Antibody Fv variants against basic blue protein

The target is basic blue protein from Malvaceae: MRRRAIIMVILMVLQFGAIHSKPTTYMVGDEDGWDSGLDMEGWTKGKTFHAGDFLVFTYDGQQFDVAVVNQTGHDSCSLNEGAKVFHSGNDKIQLAFGANYFIDTVADLCAAGMKMAINATAPPPSV

The starting Fv, numbered sequentially along each chain: VH: QVQLVQSGAEVKKPGASVKVSCKAFGYTSTHSYIHWVRQAPGQGLEWVGWINPKSGKINYAQKFQGRVTMTRDTSISTAYMELSRLRSDDTAVYYCARRRHFIIQLDIWGQGTMVTVSS VL: DIQMTQSPSSVSASVGDRVTIACRASESIGSRLNWYQQRPGKAPQLLIYAASTLESGVPSRFSGSGSGTDFTLTINSLQPEDFATYYCQQAYGLSWTFGGGTKLEIK

Backbone model:
């Protein structure tokens, strides 16, 4: 009884005290930003995203936008109910665990590749 | 400073093709888009399409689909527009223009290339 | 494609006059509208982008206004170098279009 309780407390303390590395901040599109002529899917390749990481979208807010959508919104380039739309030109958006979807709200820009699907996994443990 | 320099005037017969070049100076050509815009004599401006020199990604106006090909050679900072199966109503000045990084306006224009299509 | 209607097609004015040029989009384009000046025999030059923002080096006598479908270019106190053709251009989405142009002639 007591040995199991001590082991469970030790495991919880180890989880909380050592489990999570610092969130990573990614500049979407790197120096090119969020733009209609970029390969946004290609930008995501070779990167590993974790829940709690941040994406920074840099663009001219008078000419582009960013919407956080569900899979249907991403695939059909439309705003689903509850979609969040940003226009600031410098949006810092935190990744949720699991699938995250981003589009420009202009349908043909989105269809041409101004869209991203990112799967964020659990944060890695610290060294 | 920042400049786009286009190839010289061309005279072509109907049914031929023309390839216009646009060389970039004073900036890294892979960090901007090249748009093509034409203007028939005495007429307004008509957008033809764009190329992203970094990826080679293209987007053509519907009117030119199947007749226009845009390419680039990044080693010499040069973009190309080729228009095939030429007809007399393709006679125009063809401009290249730069789209600034993640902005959608055309800030630097080439001097234009006159293409004349006549029998 | 979004049609851009410019009016008037030409205007005759004197140095010192105020001129207003209108541009109408066939559907809402937000503020995604640019204005260009083209002098005879020259390439177009950017004047205004995002409906109202002056390009660097453009004189303050030029101004742009509007959003949605209705846009205006205003030139206050015309100068001799302002006699040219002016084009609006929508940059909404992938398929761009220009207005038909407005030729500004000296009276």
């Amino acid at each position: 009884m007591r040995r199991r309780a001590i082991i469970m407390v030790i495991l919880m303390v180890l989880q909380f005290g050592a489990i999570h590395s610092k969130p990573t901040t990614y500049m979407v599109g790197d120096e090119d930003g969020w733009d209609s002529g970029l390969d946004m899917e290609g930008w995501t390749k070779g990167k590993t995203f974790h829940a709690g990481d941040f994406l920074v979208f840099t663009y001219d807010g008078q000419q582009f936008d960013v919407a956080v959508v569900n899979q249907t919104g991403h695939d059909s380039c439309s705003l689903n109910e509850g979609a969040k739309v940003f226009h600031s030109g410098n949006d810092k958006i935190q990744l949720a665990f699991g699938a995250n979807y981003f589009i420009d709200t202009v349908a043909d820009l989105c269809a041409a590749g101004m869209k991203m699907a990112i799967n964020a996994t659990a944060p890695p443990p610290s060294v | 400073q920042v400049q786009l320099v286009q190839s010289g005037a061309e005279v072509k017969k109907p049914g031929a093709s023309v390839k216009v070049s646009c060389k970039a100076f004073g900036y890294t050509s892979t960090h901007s888009y090249i748009h093509w815009v034409r203007q028939a004599p005495g007429q307004g401006l008509e957008w033809v399409g764009w190329i992203n020199p970094k990826s080679g990604k293209i987007n053509y106006a519907q009117k030119f689909q199947g007749r226009v090909t845009m390419t680039r050679d990044t080693s010499i900072s040069t973009a190309y527009m080729e228009l095939s199966r030429l007809r007399s109503d393709d006679t125009a000045v063809y401009y290249c223009a730069r789209r600034r990084h993640f902005i959608i306006q055309l800030d630097i224009w080439g001097q234009g290339t006159m293409v004349t299509v006549s029998s | 494609d979004i049609q851009m209607t410019q009016s008037p097609s030409s205007v005759s004015a004197s140095v010192g006059d105020r001129v207003t040029i209108a541009c109408r989009a066939s559907e809402s384009i937000g503020s995604r509208l640019n204005w260009y000046q083209q002098r005879p025999g020259k390439a177009p030059q950017l004047l205004i982008y995002a409906a109202s923002t002056l390009e660097s080096g453009v004189p303050s006598r030029f101004s742009g206004s509007g959003s949605g479908t209705d846009f205006t270019l205003t030139i206050n106190s015309l100068q001799p170098e302002d006699f040219a053709t002016y084009y609006c251009q929508q940059a909404y989405g992938l398929s761009w279009t220009f207005g038909g142009g407005t030729k500004l002639e000296i009276k």

All structures and binding outcomes here are computed predictions, not measurements.

Variant 1. Heavy W50Q in CDR-H2 is paired with light R32Y in CDR-L1. The tryptophan rests on target Gly37, while the arginine lies against target Gln63 and hydrogen-bonds to its backbone. With both substitutions in place, predicted binding is weaker than for the starting design, which remains the incumbent. No reliable binding pose emerges, and the two effects cannot be separated.

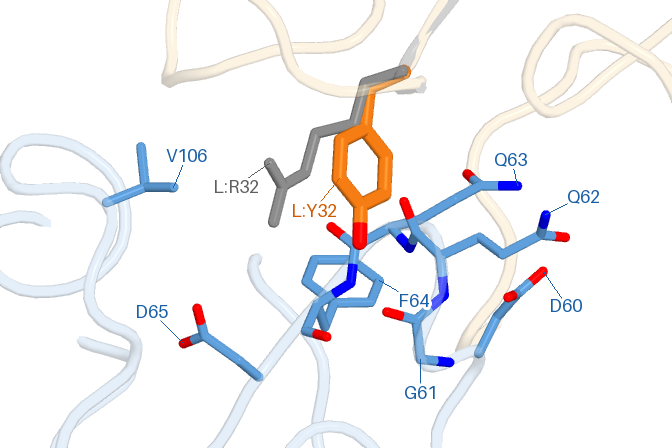
Light R32Y, overlaid on the incumbent's pose, with the old side chain gray, the new one orange and target residues, including Gln63 and Val106, blue. The close-ups each come from a single predicted structure, whose polar contacts are dashed; the description keeps to bonds found in a majority of the models.

Variant 2. Light R32G, A50G and Y92P alter all three light-chain CDRs, at residues touching target Gln63, Gln62 and Val106, respectively. Swapping them in is expected to leave a weaker binder. The Fv cannot be placed with certainty. Lost side-chain contacts may be responsible, as may the effects of glycine and proline on loop shape.

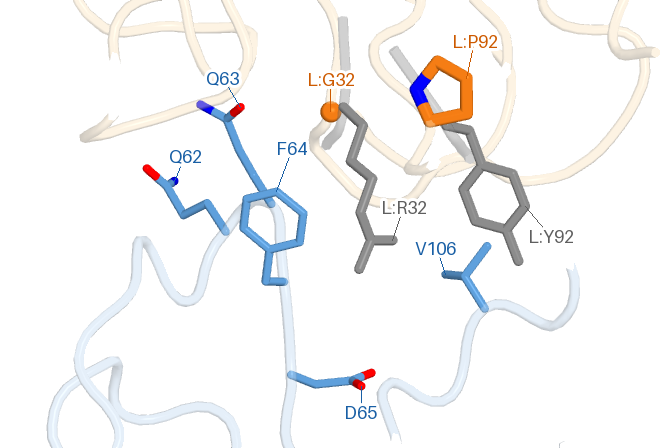
Light R32G and Y92P, overlaid on the incumbent's pose near target Gln62, Gln63 and Val106.

Variant 3. Heavy R99N replaces a CDR-H3 arginine that forms a salt bridge with target Asp35. The variant shows poorer predicted binding. Its contacts are uncertain, but the short, neutral asparagine cannot supply a countercharge to the aspartate, which probably explains the decline.

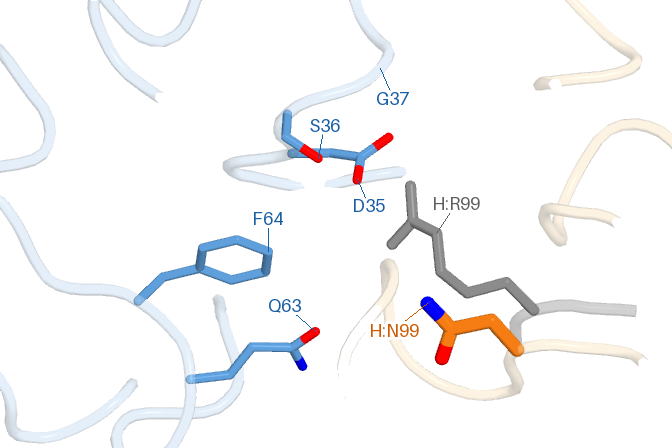
Heavy R99N near target Asp35, Ser36 and Gly37.

Variant 4. Heavy I104L changes a CDR-H3 residue that sits against target Gln63 and Phe64 and uses its backbone to hydrogen-bond to that glutamine. Modelled binding improves, and this becomes the incumbent. Leucine keeps the same contacts, while target Gln63 gains contact with light Ala50 and loses a hydrogen bond to heavy Gln105. Moving the side-chain branch outward may ease the fit, though the contacts alone do not explain the gain.

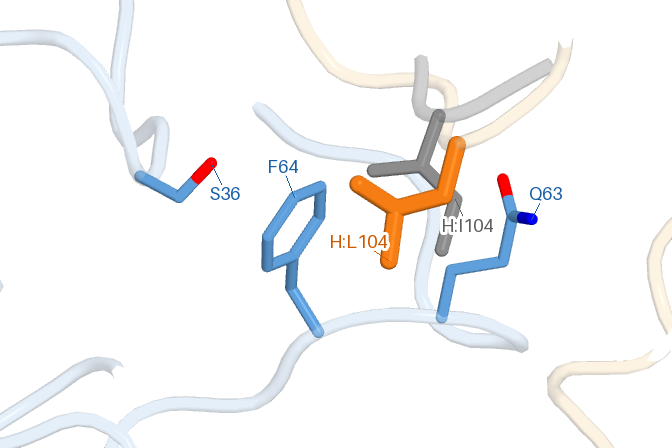
Heavy I104L with target Ser36, Gln63 and Phe64.

Variant 5. Heavy Y33G removes a CDR-H1 ring that covers target Asp35 and Gly37, hydrogen-bonding to the aspartate and to the glycine's backbone. When evaluated, the substitution hurts predicted binding. There is no dependable pose to inspect, but having no side chain here plausibly leaves a gap or loosens the loop.

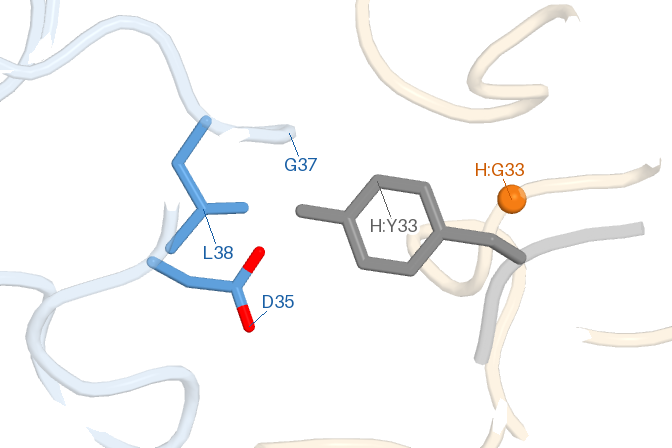
Heavy Y33G beside target Asp35, Gly37 and Leu38.

Variant 6. Heavy H101F in CDR-H3 comes with light T53N in CDR-L2. The histidine touches and hydrogen-bonds to target Asp32, and the threonine hydrogen-bonds to target Gln62. In a word, the prediction is better, and both are carried forward. Phenylalanine gives up the hydrogen bond but contacts target Leu38 as well as Asp32, asparagine keeps the threonine's bond, and heavy Gln105 regains its bond to target Gln63. Added hydrophobic contact may help, but neither substitution can be credited alone.

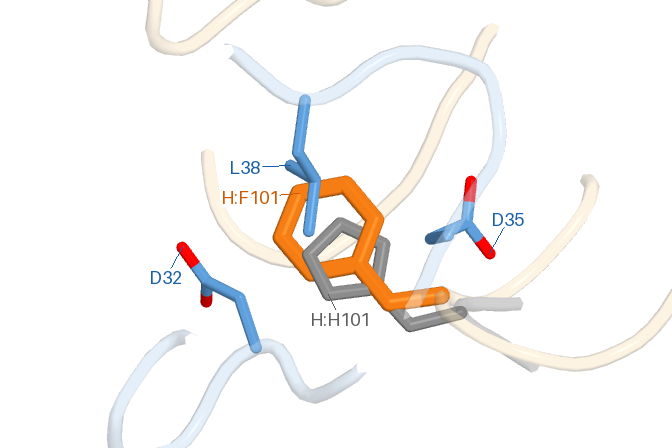
Heavy H101F with target Asp32, Asp35 and Leu38.

Variant 7. Heavy K57R in CDR-H2 joins light R32K and, in CDR-L3, light L94I. Heavy Lys57 touches target Gly37 and bonds to the backbone of target Ala112, and light Arg32 holds target Gln63. Light Leu94 nestles against target Asp108, Leu109 and Ala112, all helical, and its backbone bonds to the aspartate. With these substitutions in place, computed binding is weaker than for the incumbent. Heavy Arg57 bonds to the target backbone at Leu38 and Ala112, and light Lys32 retains the arginine's contacts. However, light Ile94 loses the backbone bond and light Ala50 parts from target Gln62. Isoleucine's branching near the backbone is one possible cause.

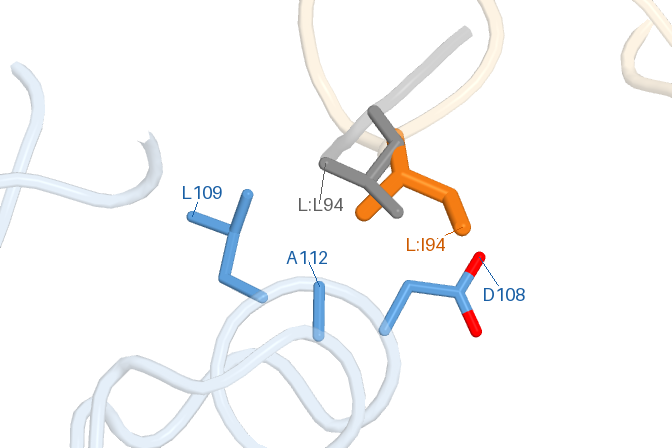
Light L94I against target Asp108, Leu109 and Ala112.

Variant 8. Heavy H31S and N52K are combined with light L94I. Heavy His31 in CDR-H1 contacts and hydrogen-bonds to target Glu31, heavy Asn52 in CDR-H2 grazes target Gly37 and Leu38, and light Leu94 meets the target helix. Swapping in all three is predicted to leave a far weaker binder. No trustworthy pose results. Light L94I is again a suspect, but the shorter serine or the longer, charged lysine could matter as much.

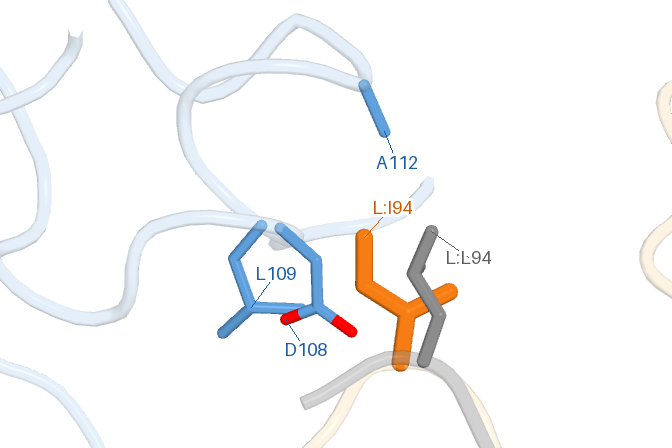
Light L94I, overlaid on the incumbent's pose beside target Asp108, Leu109 and Ala112.

Variant 9. Heavy F102G removes a CDR-H3 ring lying against target Asp32 and Tyr59. This residue's backbone hydrogen-bonds to target Asp35 and to the backbone of target Asp60. The variant shows better predicted binding and becomes the incumbent. Glycine loses the ring contacts but keeps both bonds. The main chain therefore seems to do the useful work, and glycine may let it settle with less strain.

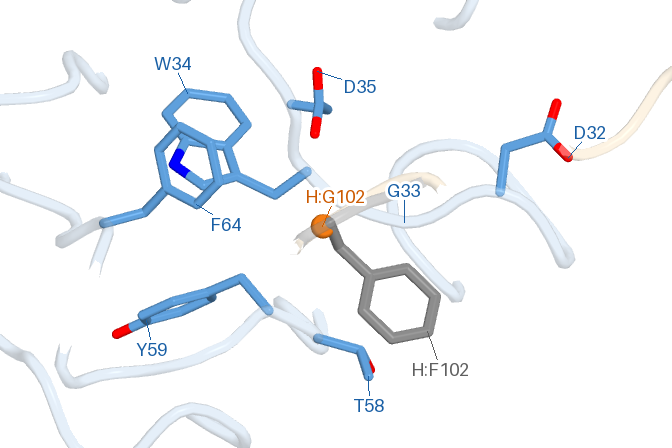
Heavy F102G among target Asp32, Asp35 and Tyr59.

Variant 10. Light S31N in CDR-L1 and light Y49W in the framework enlarge residues that only brush target Gln62 and Asp60, respectively. With this pair, modelled binding suffers. Asparagine bonds to the backbone of target Gln62, and tryptophan presses on target Asp60 and Gln63. Meanwhile, light Ala50 loses contact with target Gln62 and Gln63, and heavy His31 loses a hydrogen bond to target Asp32. The added bulk may displace more useful contacts than it makes.

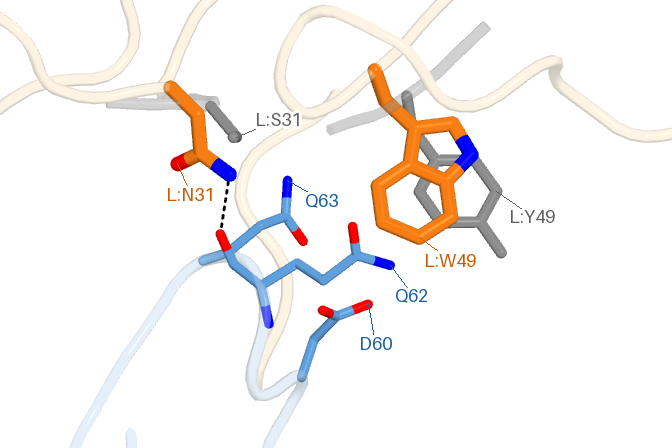
Light Y49W and S31N near target Asp60, Gln62 and Gln63.

Variant 11. Heavy H31Y replaces a histidine that now touches target Glu31 and Asp32 and hydrogen-bonds to the latter. When evaluated, it neither helps nor hurts predicted binding, so the incumbent stays. Tyrosine keeps only the contact with target Glu31, suggesting that the histidine's hydrogen bond contributes little.

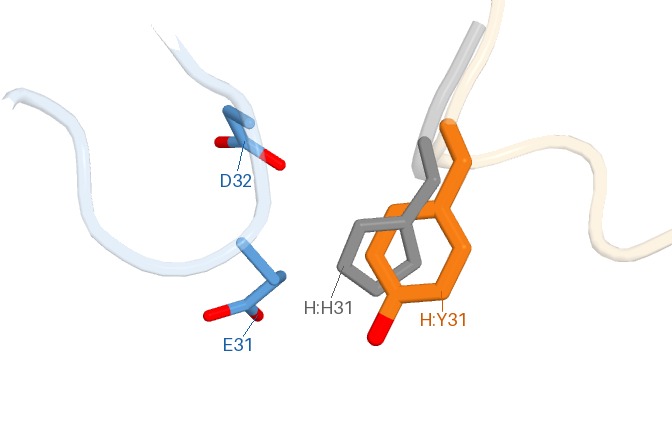
Heavy H31Y beside target Glu31 and Asp32.

Variant 12. Heavy H31R, Y33V and F101H come together. Beforehand, the histidine meets target Glu31 and Asp32, the tyrosine bonds to target Asp35 and Gly37, and the phenylalanine rests on target Asp32 and Leu38. The predicted result, in a word, is better, and all three enter the incumbent. Heavy Arg31 forms a salt bridge with target Asp32 and bonds to the backbone of target Glu31. Heavy His101 bonds to target Asp32 and also touches Asp35 and Leu38 in that loop. Heavy Val33 hardly reaches the target, while heavy Lys57 gains bonds to the target backbone at Ser36 and Leu38. A better match to this acidic loop is a likely reason, though no substitution is isolated. Tyrosine appears dispensable in this setting, perhaps because valine supports the CDR as glycine cannot.

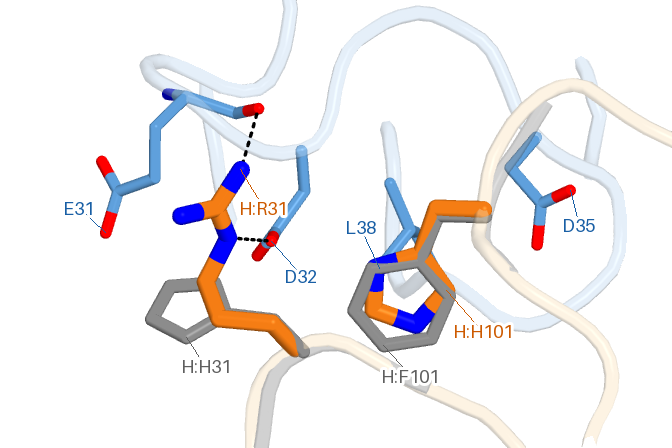
Heavy F101H and H31R with target Glu31, Asp32, Asp35 and Leu38.

Variant 13. Light G93Y adds a ring in CDR-L3 where glycine skims target Val106, Asp108 and Leu109. With it in place, predicted binding is weaker than for the incumbent. Tyrosine leans on target Val106 and Asp108, and heavy His101 shifts its hydrogen bond from target Asp32 to Asp35. The loop may need glycine's conformational freedom more than extra contact.

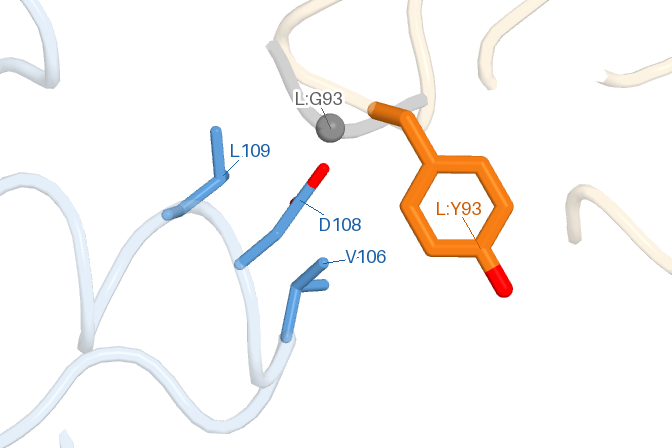
Light G93Y near target Val106, Asp108 and Leu109.

Variant 14. Light R32Y, now alone, replaces the arginine that lies along target Gln63 and bonds to its backbone. Swapping it in is expected to leave a far weaker binder. Tyrosine keeps both interactions and adds contact with target Val106, while heavy His101 loses its bond to target Asp32. These changes hardly explain so large a drop, which may instead reflect the loss of positive charge near an acidic surface.

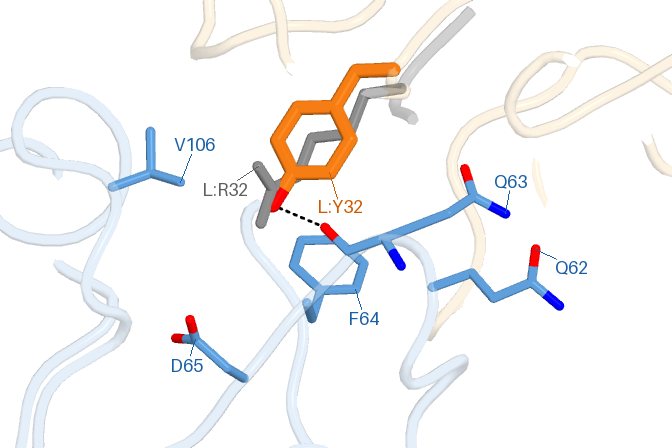
Light R32Y with target Gln63, Asp65 and Val106.

Variant 12 is the best overall, with predicted binding far better than the start. It carries heavy H31R, Y33V, F102G and I104L and light T53N, with heavy position 101 back at histidine: VH: QVQLVQSGAEVKKPGASVKVSCKAFGYTSTRSVIHWVRQAPGQGLEWVGWINPKSGKINYAQKFQGRVTMTRDTSISTAYMELSRLRSDDTAVYYCARRRHGILQLDIWGQGTMVTVSS VL: DIQMTQSPSSVSASVGDRVTIACRASESIGSRLNWYQQRPGKAPQLLIYAASNLESGVPSRFSGSGSGTDFTLTINSLQPEDFATYYCQQAYGLSWTFGGGTKLEIK

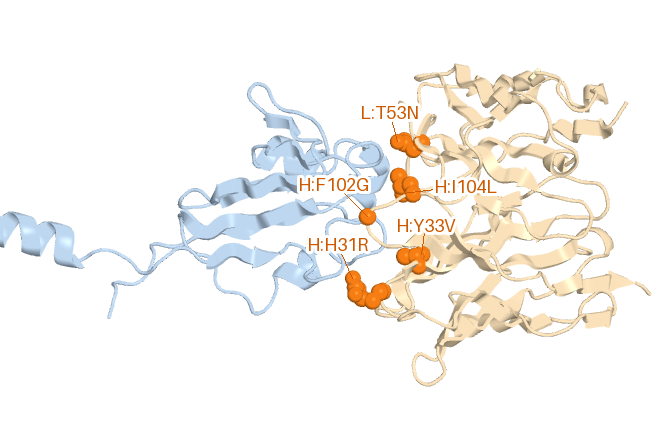
The final complex, with the target pale blue, the binder pale orange and side chains that differ from the start as orange spheres.

The predictions favor positive and hydrogen-bonding side chains facing the target's acidic loop: heavy Arg31, Lys54 and His101 at target Asp32, and heavy Arg99 at target Asp35. Heavy Trp50, Asn52 and Lys57 cover the neighboring target stretch from Ser36 to Leu38. In CDR-H3, they favor glycine at heavy 102, where the backbone makes the bonds, and leucine at heavy 104 against target Gln63 and Phe64. Light Arg32, Ala50 and Asn53 and heavy Gln105 engage target Gln62 and Gln63, while light Tyr92 and Leu94 provide hydrophobic contact with target Val106 and the adjacent helix.

The clearest substitutions to avoid, each predicted to hurt on its own, are light R32Y and G93Y and heavy R99N and Y33G. Light L94I and Y49W are suspect only from combinations. Overall, the predictions favor matching charge and preserving backbone hydrogen bonds over adding aromatic bulk.